# An antibody Fv against a bacteriophage protein

A phenylalanine stands out from the helical surface of this bacteriophage protein, with leucine and isoleucine on one side, a pair of alanines on the other and charged residues around the rim. All structures and effects here come from prediction, and real binding may differ.

The target sequence is: MLNLKAVTAGLATVAALISAPSAHADRVDDYVAAYGQDAICPVLDEYPTNAGILGIVNHLVDSEGFTSYSAGLVIAHSVILFCPKHVSVLRKFADTYNGTRSV

The starting Fv is: VH: EVKLVESGGGLVAPGGSLKLSCAASGFDFDIYLMSWVRQTPEKRLEWVAYIFPDGGTIYYPDTVKGRFTISRDNAKNTLYLQMSSLKSEDTAIYYCIRGVRSDTYWGQGTTLTVSS VL: DVLMTQTPLSLPVSLGDQASISCRSSQTLLYGNGNTFLEWYLQKPGQSPKLLIYRVSNLQSGVPDRFSGSGSGTDFTLKISRVEAEDLGVYYCFQFSRKPWTFGGGTKLEIK

The two are predicted to dock like this:
Amino acid sequence: MLNLKAVTAGLATVAALISAPSAHADRVDDYVAAYGQDAICPVLDEYPTNAGILGIVNHLVDSEGFTSYSAGLVIAHSVILFCPKHVSVLRKFADTYNGTRSV
Amino acid sequence: EVKLVESGGGLVAPGGSLKLSCAASGFDFDIYLMSWVRQTPEKRLEWVAYIFPDGGTIYYPDTVKGRFTISRDNAKNTLYLQMSSLKSEDTAIYYCIRGVRSDTYWGQGTTLTVSS
Amino acid sequence: DVLMTQTPLSLPVSLGDQASISCRSSQTLLYGNGNTFLEWYLQKPGQSPKLLIYRVSNLQSGVPDRFSGSGSGTDFTLKISRVEAEDLGVYYCFQFSRKPWTFGGGTKLEIK
């Protein structure tokens, strides 16, 4: 099951609340460079919604083996670098799940 | 209209310090990656630092790491570059940059001269 | 660091000529999906650099179609089919596929 708090913590980079140093920067950076512009941004262009974000997260976790936190970082860095118009969608997603205790 | 205006350049002795500012307007500053790029008298361009919207995700190349500090104040729409232990090699025009690729905007630049 | 080598350093032309500028990277800029974050900038005298081409071959909005970009891997080319006076200045290639993000040394396009 997807850890929405961990996803939200990874996404918080766009909300100017990210302070954690990235010990995993190379893998996240490499994926962002390879797929941020051509895969992640187009999905958000078509689905600028919480469902679009969750779809990307599910792929990154299930198919690419990222943690929920690193999946959030991949999405945040991709949006900041290549499609900053989607920052608002990431902020809305983070606000939706910020303060969520458990489901 | 996107506008980036750098200030704070000047003449400084080697070993000195100086803080550059970049005032931004005409766009939502707090969602963009911001950078400093410098152009030496020899016309070489060097990416000096970048900072993510969170103010905490930062990158420096080795040439300036430990001497320069990039920061931002999203409430004031202002980007900063604090420079210390200045060397003659730091003499350049310093440009404030919004974003990367097709969404990139460059300011007009402010000149730092490091000379005895 | 990825070293970006531009040739020639100076390119004298007559107006109306074709111009070709080369940029070579010390490492491949190609990612597994075919993505290459290679850009071309023009700096006219007294101005800041302006983006011409992004992702190897895509023209920035407002850039005339006499400009074209090509290449892959480590070898990239900017071409101008018919040079006009407004095209004169210094051309830079730039990569942000790998950190640190690096520029080429520049190519000055000037009148013979």

Residues are numbered sequentially along each chain, and heavy and light denote the antibody's chains. Each round is compared with the baseline, the best design up to that point.

## The polar rim and the loops that meet it

What follows from light p.Asn35Asp with light p.Phe96Met? The pair is predicted to be deleterious, and no reliable pose emerges. In the baseline, light Asn35 hydrogen-bonds to target Asp38, and light Phe96 rests against target Phe82. Aspartate may repel Asp38 and methionine gives up an aromatic contact, so either replacement could be responsible.

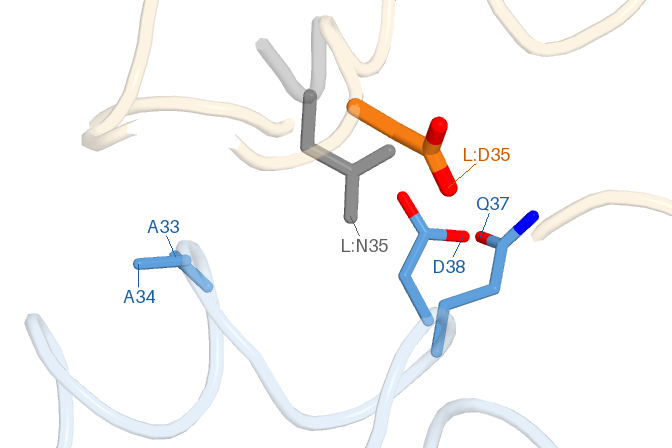
Light p.Asn35Asp, overlaid on the earlier pose near target Ala33, Ala34, Gln37 and Asp38, with the old side chain gray, the new one orange and target residues blue. Here and below, any dashes link polar atoms that lie close in one sampled model; some don't hold up in repeat predictions, and the text doesn't count them.

How do heavy p.Asp54Gly and heavy p.Arg101Pro fare together? The modelled interface deteriorates, leaving the pose uncertain. Baseline heavy Asp54 touches target Thr13, while heavy Arg101 lies against target Gln37 and hydrogen-bonds to the backbone of target Phe82. Proline cannot donate that bond, and both replacements may alter loop shape.

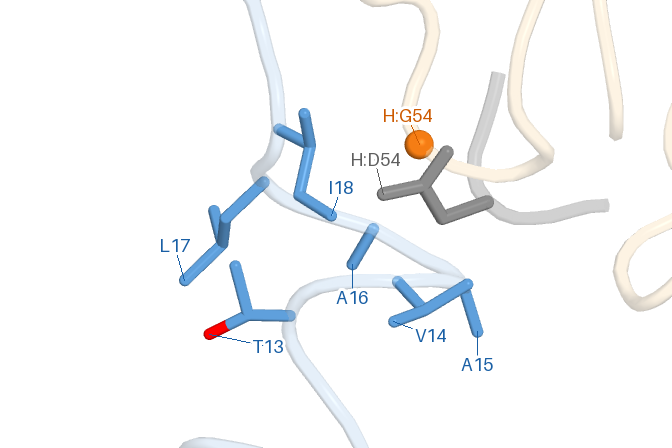
Heavy p.Asp54Gly beside target residues Thr13 to Ile18.

What does heavy p.Asp30Gly do alone? This variant is predicted to bind more weakly. Heavy Asp30 engages target Arg91 through a salt bridge and a backbone hydrogen bond. The variant has no dependable pose, but losing the carboxylate, and perhaps loosening the loop, would explain the decline.

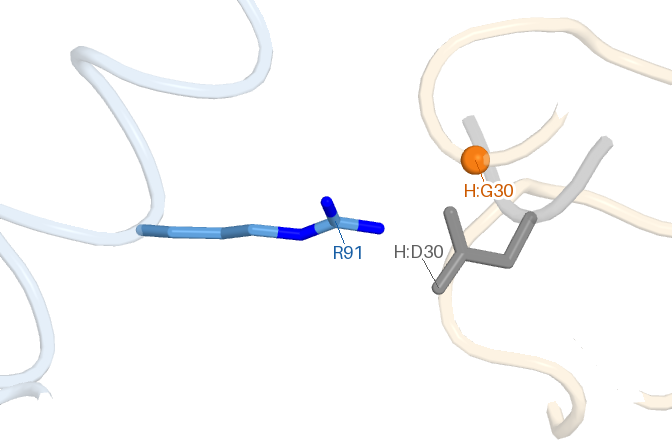
Heavy p.Asp30Gly beside target Arg91.

Suppose heavy p.Asp54Gly is paired with light p.Asn33Arg? The combination is predicted to be damaging, again without a settled pose. Light Asn33 normally fits against target Ala34 and Tyr35 and hydrogen-bonds to the Ala34 backbone. Arginine may be too long there, although the change to heavy Asp54 beside target Thr13 could matter as much.

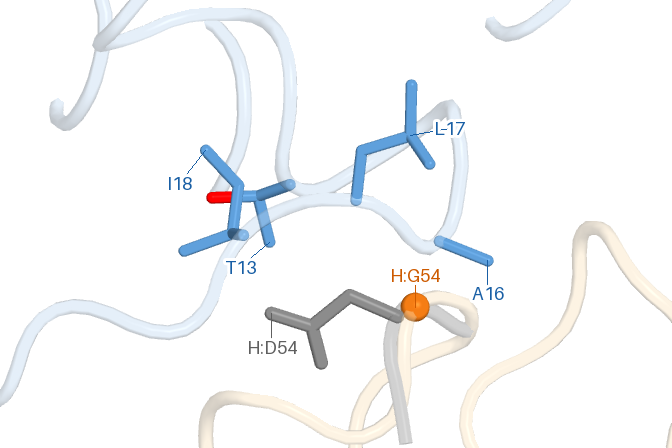
Heavy p.Asp54Gly, overlaid on the earlier pose near target Thr13, Ala16, Leu17 and Ile18.

## Light CDR1 and the target's alanine pair

What is the effect of heavy p.Pro53Thr with light p.Tyr31Ile? Predicted binding weakens, and the variant cannot be placed with confidence. Heavy Pro53 sits on target Ile80, and light Tyr31 covers target Ala33 and Ala34. Removing proline may relax heavy CDR2, but its effect cannot be separated from that of the isoleucine.

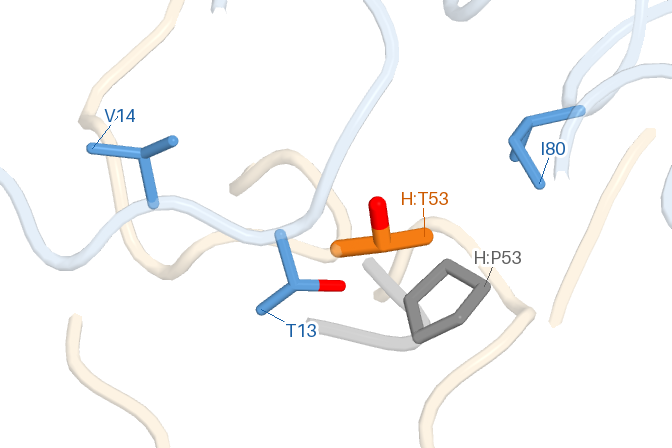
Heavy p.Pro53Thr near target Thr13, Val14 and Ile80.

And light p.Tyr31Asn with light p.Phe96Met? These replacements are predicted to be deleterious, and the pose is unresolved. The aromatic rings facing the target's alanines and Phe82 both disappear. A polar amide may suit alanine methyl groups poorly, though the methionine clouds the comparison.

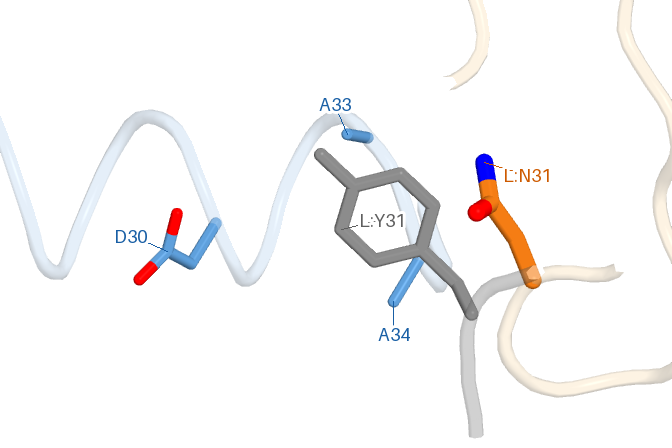
Light p.Tyr31Asn near target Asp30, Ala33 and Ala34.

How does light p.Tyr31Val perform by itself? It is predicted to be beneficial and enters the baseline. Valine keeps the contact with target Ala33 and gives up Ala34, while light Asn35 gains a hydrogen bond to the target's Ala33 backbone. A compact nonpolar side chain plausibly lets the loop settle against this shallow surface.

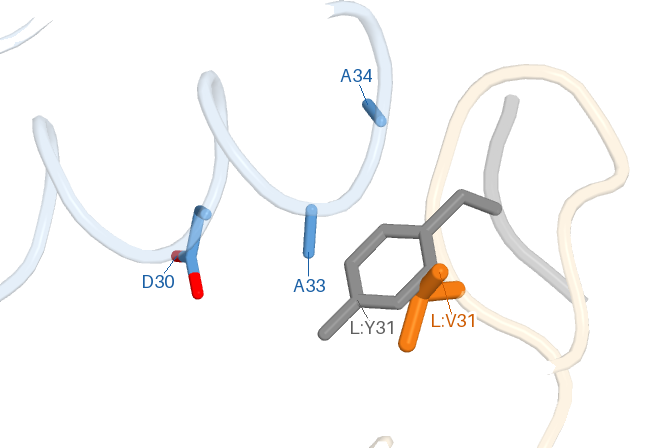
Light p.Tyr31Val near target Asp30, Ala33 and Ala34.

What about light p.Val31Phe with light p.Asn33Thr? The modelled interface deteriorates sharply, and no trustworthy pose remains. A large ring replaces the valine on target Ala33, and a shorter side chain replaces the asparagine that meets target Ala34 and Tyr35. Crowding would fit the previous round, but loss of the hydrogen bond to the Ala34 backbone is also possible.

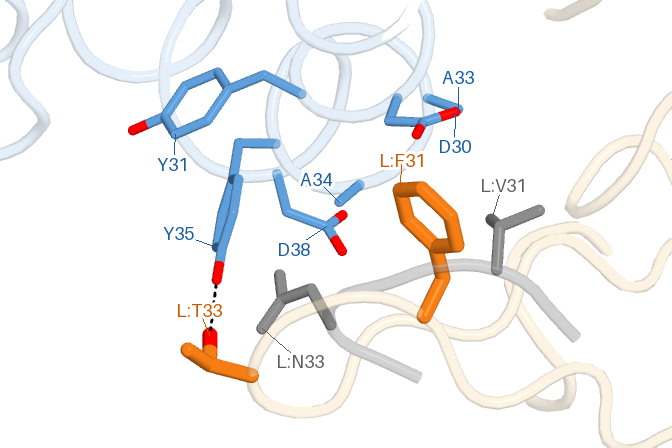
Light p.Val31Phe and p.Asn33Thr near target Asp30, Tyr31, Ala33, Ala34, Tyr35 and Asp38.

## The hydrophobic patch and its borders

What happens with heavy p.Leu33Asp? It is predicted to be severely damaging. Heavy Leu33 only grazes target Ile80 and Leu81, so lost packing seems an insufficient reason. With no reliable pose to inspect, a likely explanation is the cost of stripping water from a charge beside those hydrophobic residues.

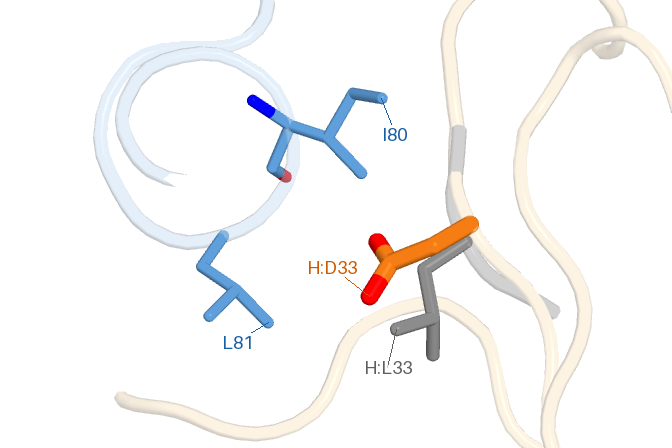
Heavy p.Leu33Asp near target Ile80 and Leu81.

Where do light p.Phe37Gln and light p.Ser97Thr lead? The design is predicted to bind much more tightly, and both join the baseline. Glutamine preserves the packing on target Ala33 and Phe82 and hydrogen-bonds to the Ala33 backbone, as light Asn35 ceases to do so. Light Thr97 brushes target Asp29 and Ala33, where serine had no steady contact.

Elsewhere, light Val31 reaches target Asp30, and heavy Thr57 takes over from heavy Asp54 in packing and hydrogen bonding with target Thr13. With changes so widespread, neither replacement can be credited alone.

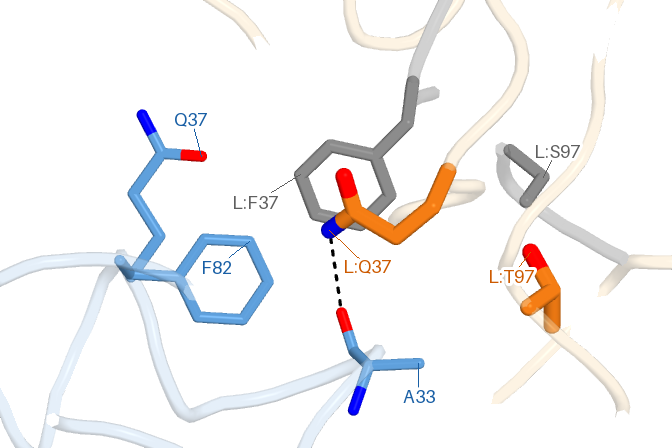
Light p.Phe37Gln and p.Ser97Thr near target Ala33, Gln37 and Phe82.

How does the interface respond to heavy p.Asp54Phe with light p.Lys99Arg? The predicted effect is strongly deleterious. The phenylalanine lies on target Val87 and Arg91, whereas the aspartate touched target Val103. Light Arg99 retains the salt bridge to target Asp29 and adds contact with target Ile18.

However, heavy Asp30 loses its salt bridge to target Arg91, heavy Ile31 leaves target Pro84, and heavy Thr57 stops packing on target Thr13. The new ring may disturb its neighbours, though it is not tested alone.

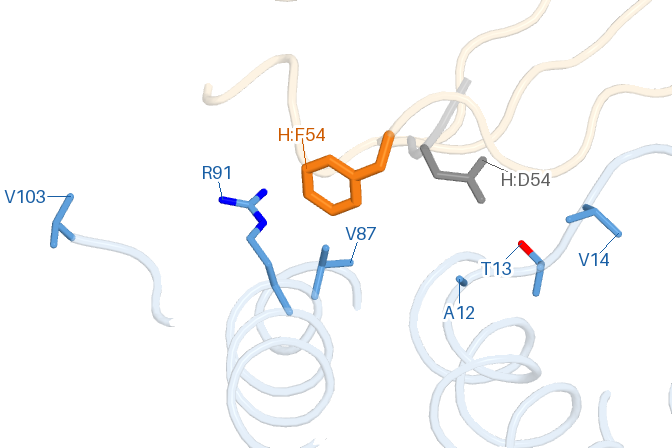
Heavy p.Asp54Phe near target Ala12, Thr13, Val14, Val87, Arg91 and Val103.

## Around target Gln37, Asp38 and Phe82

What comes of light p.Gln37Ile with light p.Arg55Ser? The modelled interface improves, and both replacements are carried forward. Isoleucine still packs on target Ala33 and Phe82, without glutamine's hydrogen bond. Serine makes no lasting contact, abandoning the arginine's hydrogen bond to target Gln37 and salt bridge to target Asp38.

Heavy Arg101 now hydrogen-bonds to target Gln37, while heavy Thr57 loses its bond to target Thr13 and light Asn35 its packing on target Ala34. Removing one arginine may free the other to use that glutamine.

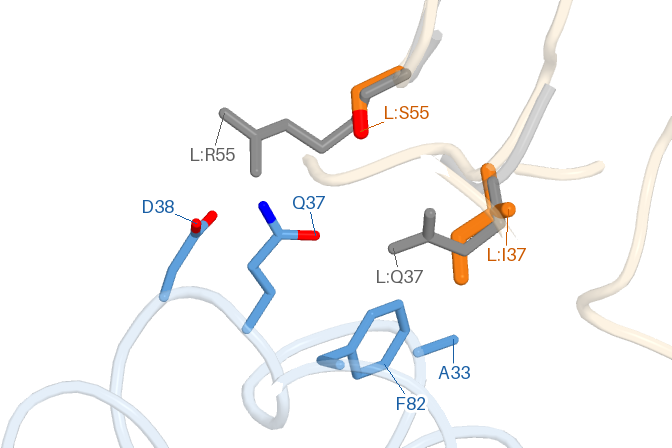
Light p.Gln37Ile and p.Arg55Ser near target Ala33, Gln37, Asp38 and Phe82.

What difference does heavy p.Arg101Tyr make? It is predicted to be neutral, so the baseline keeps arginine. Tyrosine maintains contact with target Phe82 and packs on target Gln37 in place of hydrogen bonding to it. Reach and contact surface seem to matter more here than positive charge.

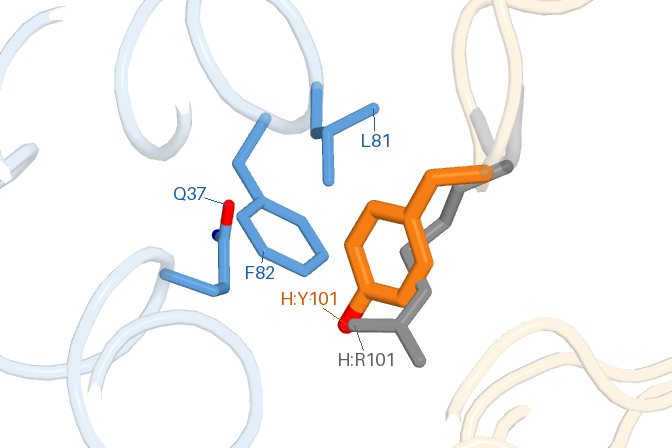
Heavy p.Arg101Tyr near target Gln37, Leu81 and Phe82.

How do heavy p.Val100Leu and light p.Phe96Ser compare with the baseline? Together they are predicted to be highly damaging. Leucine, although larger than valine, only skims target Leu81, and serine loses the contact with target Phe82. Packing thus thins across adjacent hydrophobic residues, which probably explains the result without showing which replacement costs more.

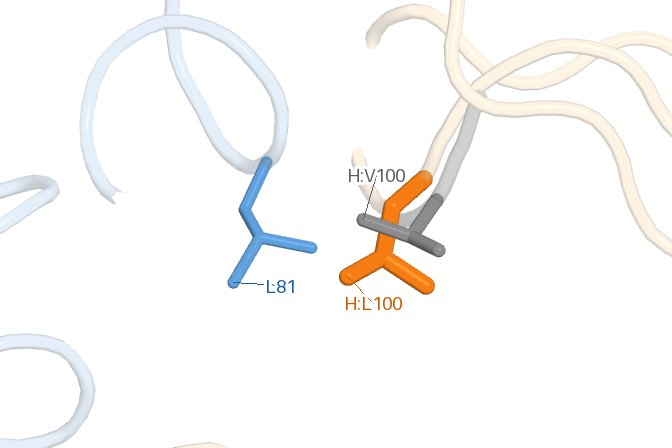
Heavy p.Val100Leu beside target Leu81.

What does the reversion light p.Ser55Arg do? The variant is predicted to bind much more weakly, even though the salt bridge to target Asp38 returns. The contacts do not explain this, though crowding or repulsion near heavy Arg101 is conceivable. With light Ile37 present, serine is clearly favored, suggesting that it contributes to the earlier paired gain.

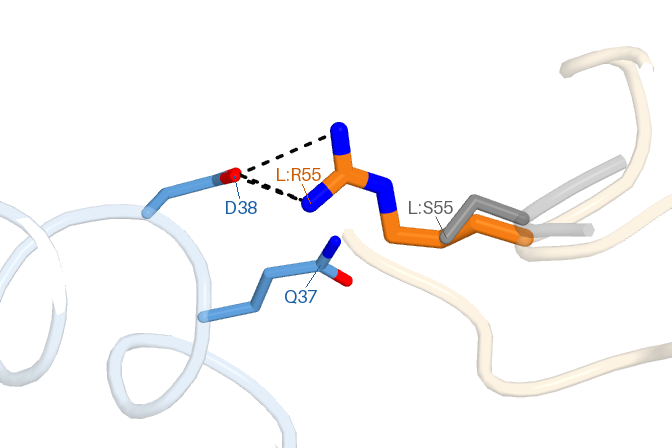
Light p.Ser55Arg near target Gln37 and Asp38.

## The heavy-chain loops and the Arg91 helix

What results from heavy p.Asp54His with light p.Phe96Val? The modelled interface deteriorates greatly, and the pose becomes uncertain. In this baseline, heavy Asp54 touches target Thr13 and forms a salt bridge with target Arg91. Histidine lacks the negative charge, and valine is probably too short to cover target Phe82 as phenylalanine does.

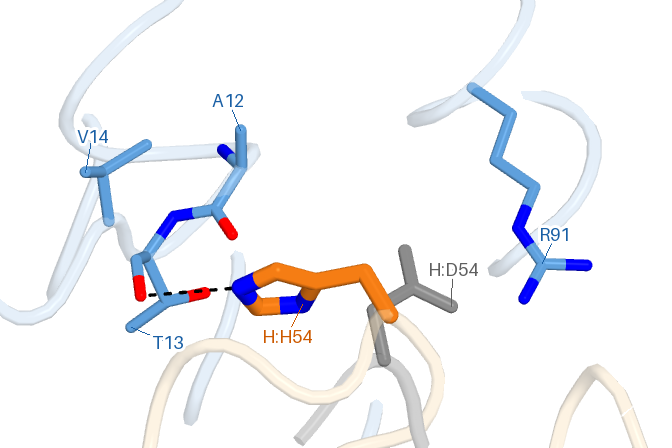
Heavy p.Asp54His near target Ala12, Thr13, Val14 and Arg91.

And heavy p.Ile31Tyr with heavy p.Leu33Lys? This pair is predicted to be strongly deleterious and yields no convincing pose. Heavy Ile31 rests on target Pro84 and Val87, and heavy Leu33 on target Ile80. Tyrosine may be too bulky, while lysine, like aspartate before it, brings charge to a hydrophobic surface.

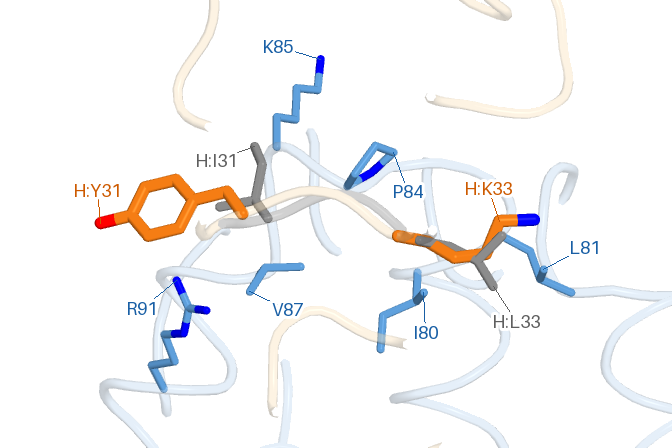
Heavy p.Ile31Tyr and p.Leu33Lys, overlaid on the earlier pose near target Ile80, Leu81, Pro84, Lys85, Val87 and Arg91.

## What the target asks of a binder

The best design carries light p.Tyr31Val, p.Phe37Ile, p.Arg55Ser and p.Ser97Thr, with the heavy chain unchanged. Its interface is confidently modelled and is predicted to be far better than the starting one.

Its sequence is: VH: EVKLVESGGGLVAPGGSLKLSCAASGFDFDIYLMSWVRQTPEKRLEWVAYIFPDGGTIYYPDTVKGRFTISRDNAKNTLYLQMSSLKSEDTAIYYCIRGVRSDTYWGQGTTLTVSS VL: DVLMTQTPLSLPVSLGDQASISCRSSQTLLVGNGNTILEWYLQKPGQSPKLLIYSVSNLQSGVPDRFSGSGSGTDFTLKISRVEAEDLGVYYCFQFTRKPWTFGGGTKLEIK

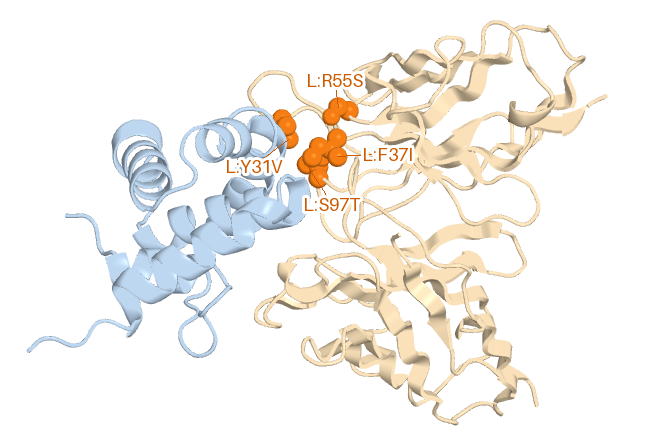
The whole final complex, with the target pale blue, the binder pale orange and side chains that differ from the start shown as orange spheres.

The predictions favor nonpolar cover for the target's hydrophobic patch. Heavy Leu33, Phe52 and Pro53 meet target Ile80, heavy Val100 and light Trp101 meet target Leu81, and heavy Ile31 and Tyr32 meet target Pro84. Target Phe82 is surrounded by light Ile37, light Phe96 and heavy position 101, where arginine and tyrosine serve about equally. Over the target's alanines, compact light Val31 is preferred to tyrosine.

At the rim, the favored design sets heavy Asp30 and Asp54 against target Arg91, and light Arg98 and Lys99 against target Asp30 and Asp29, respectively. Light Asn33 lies against target Ala34 and Tyr35, and light Asn35 hydrogen-bonds to target Asp38 and the Ala34 backbone.

The predictions argue against charge at heavy 33, glycine at heavy 30, and arginine at light 55 alongside light Ile37, despite its salt bridge. Replacing heavy Asp54 or light Phe96 also looks risky, although each is only ever changed together with another residue.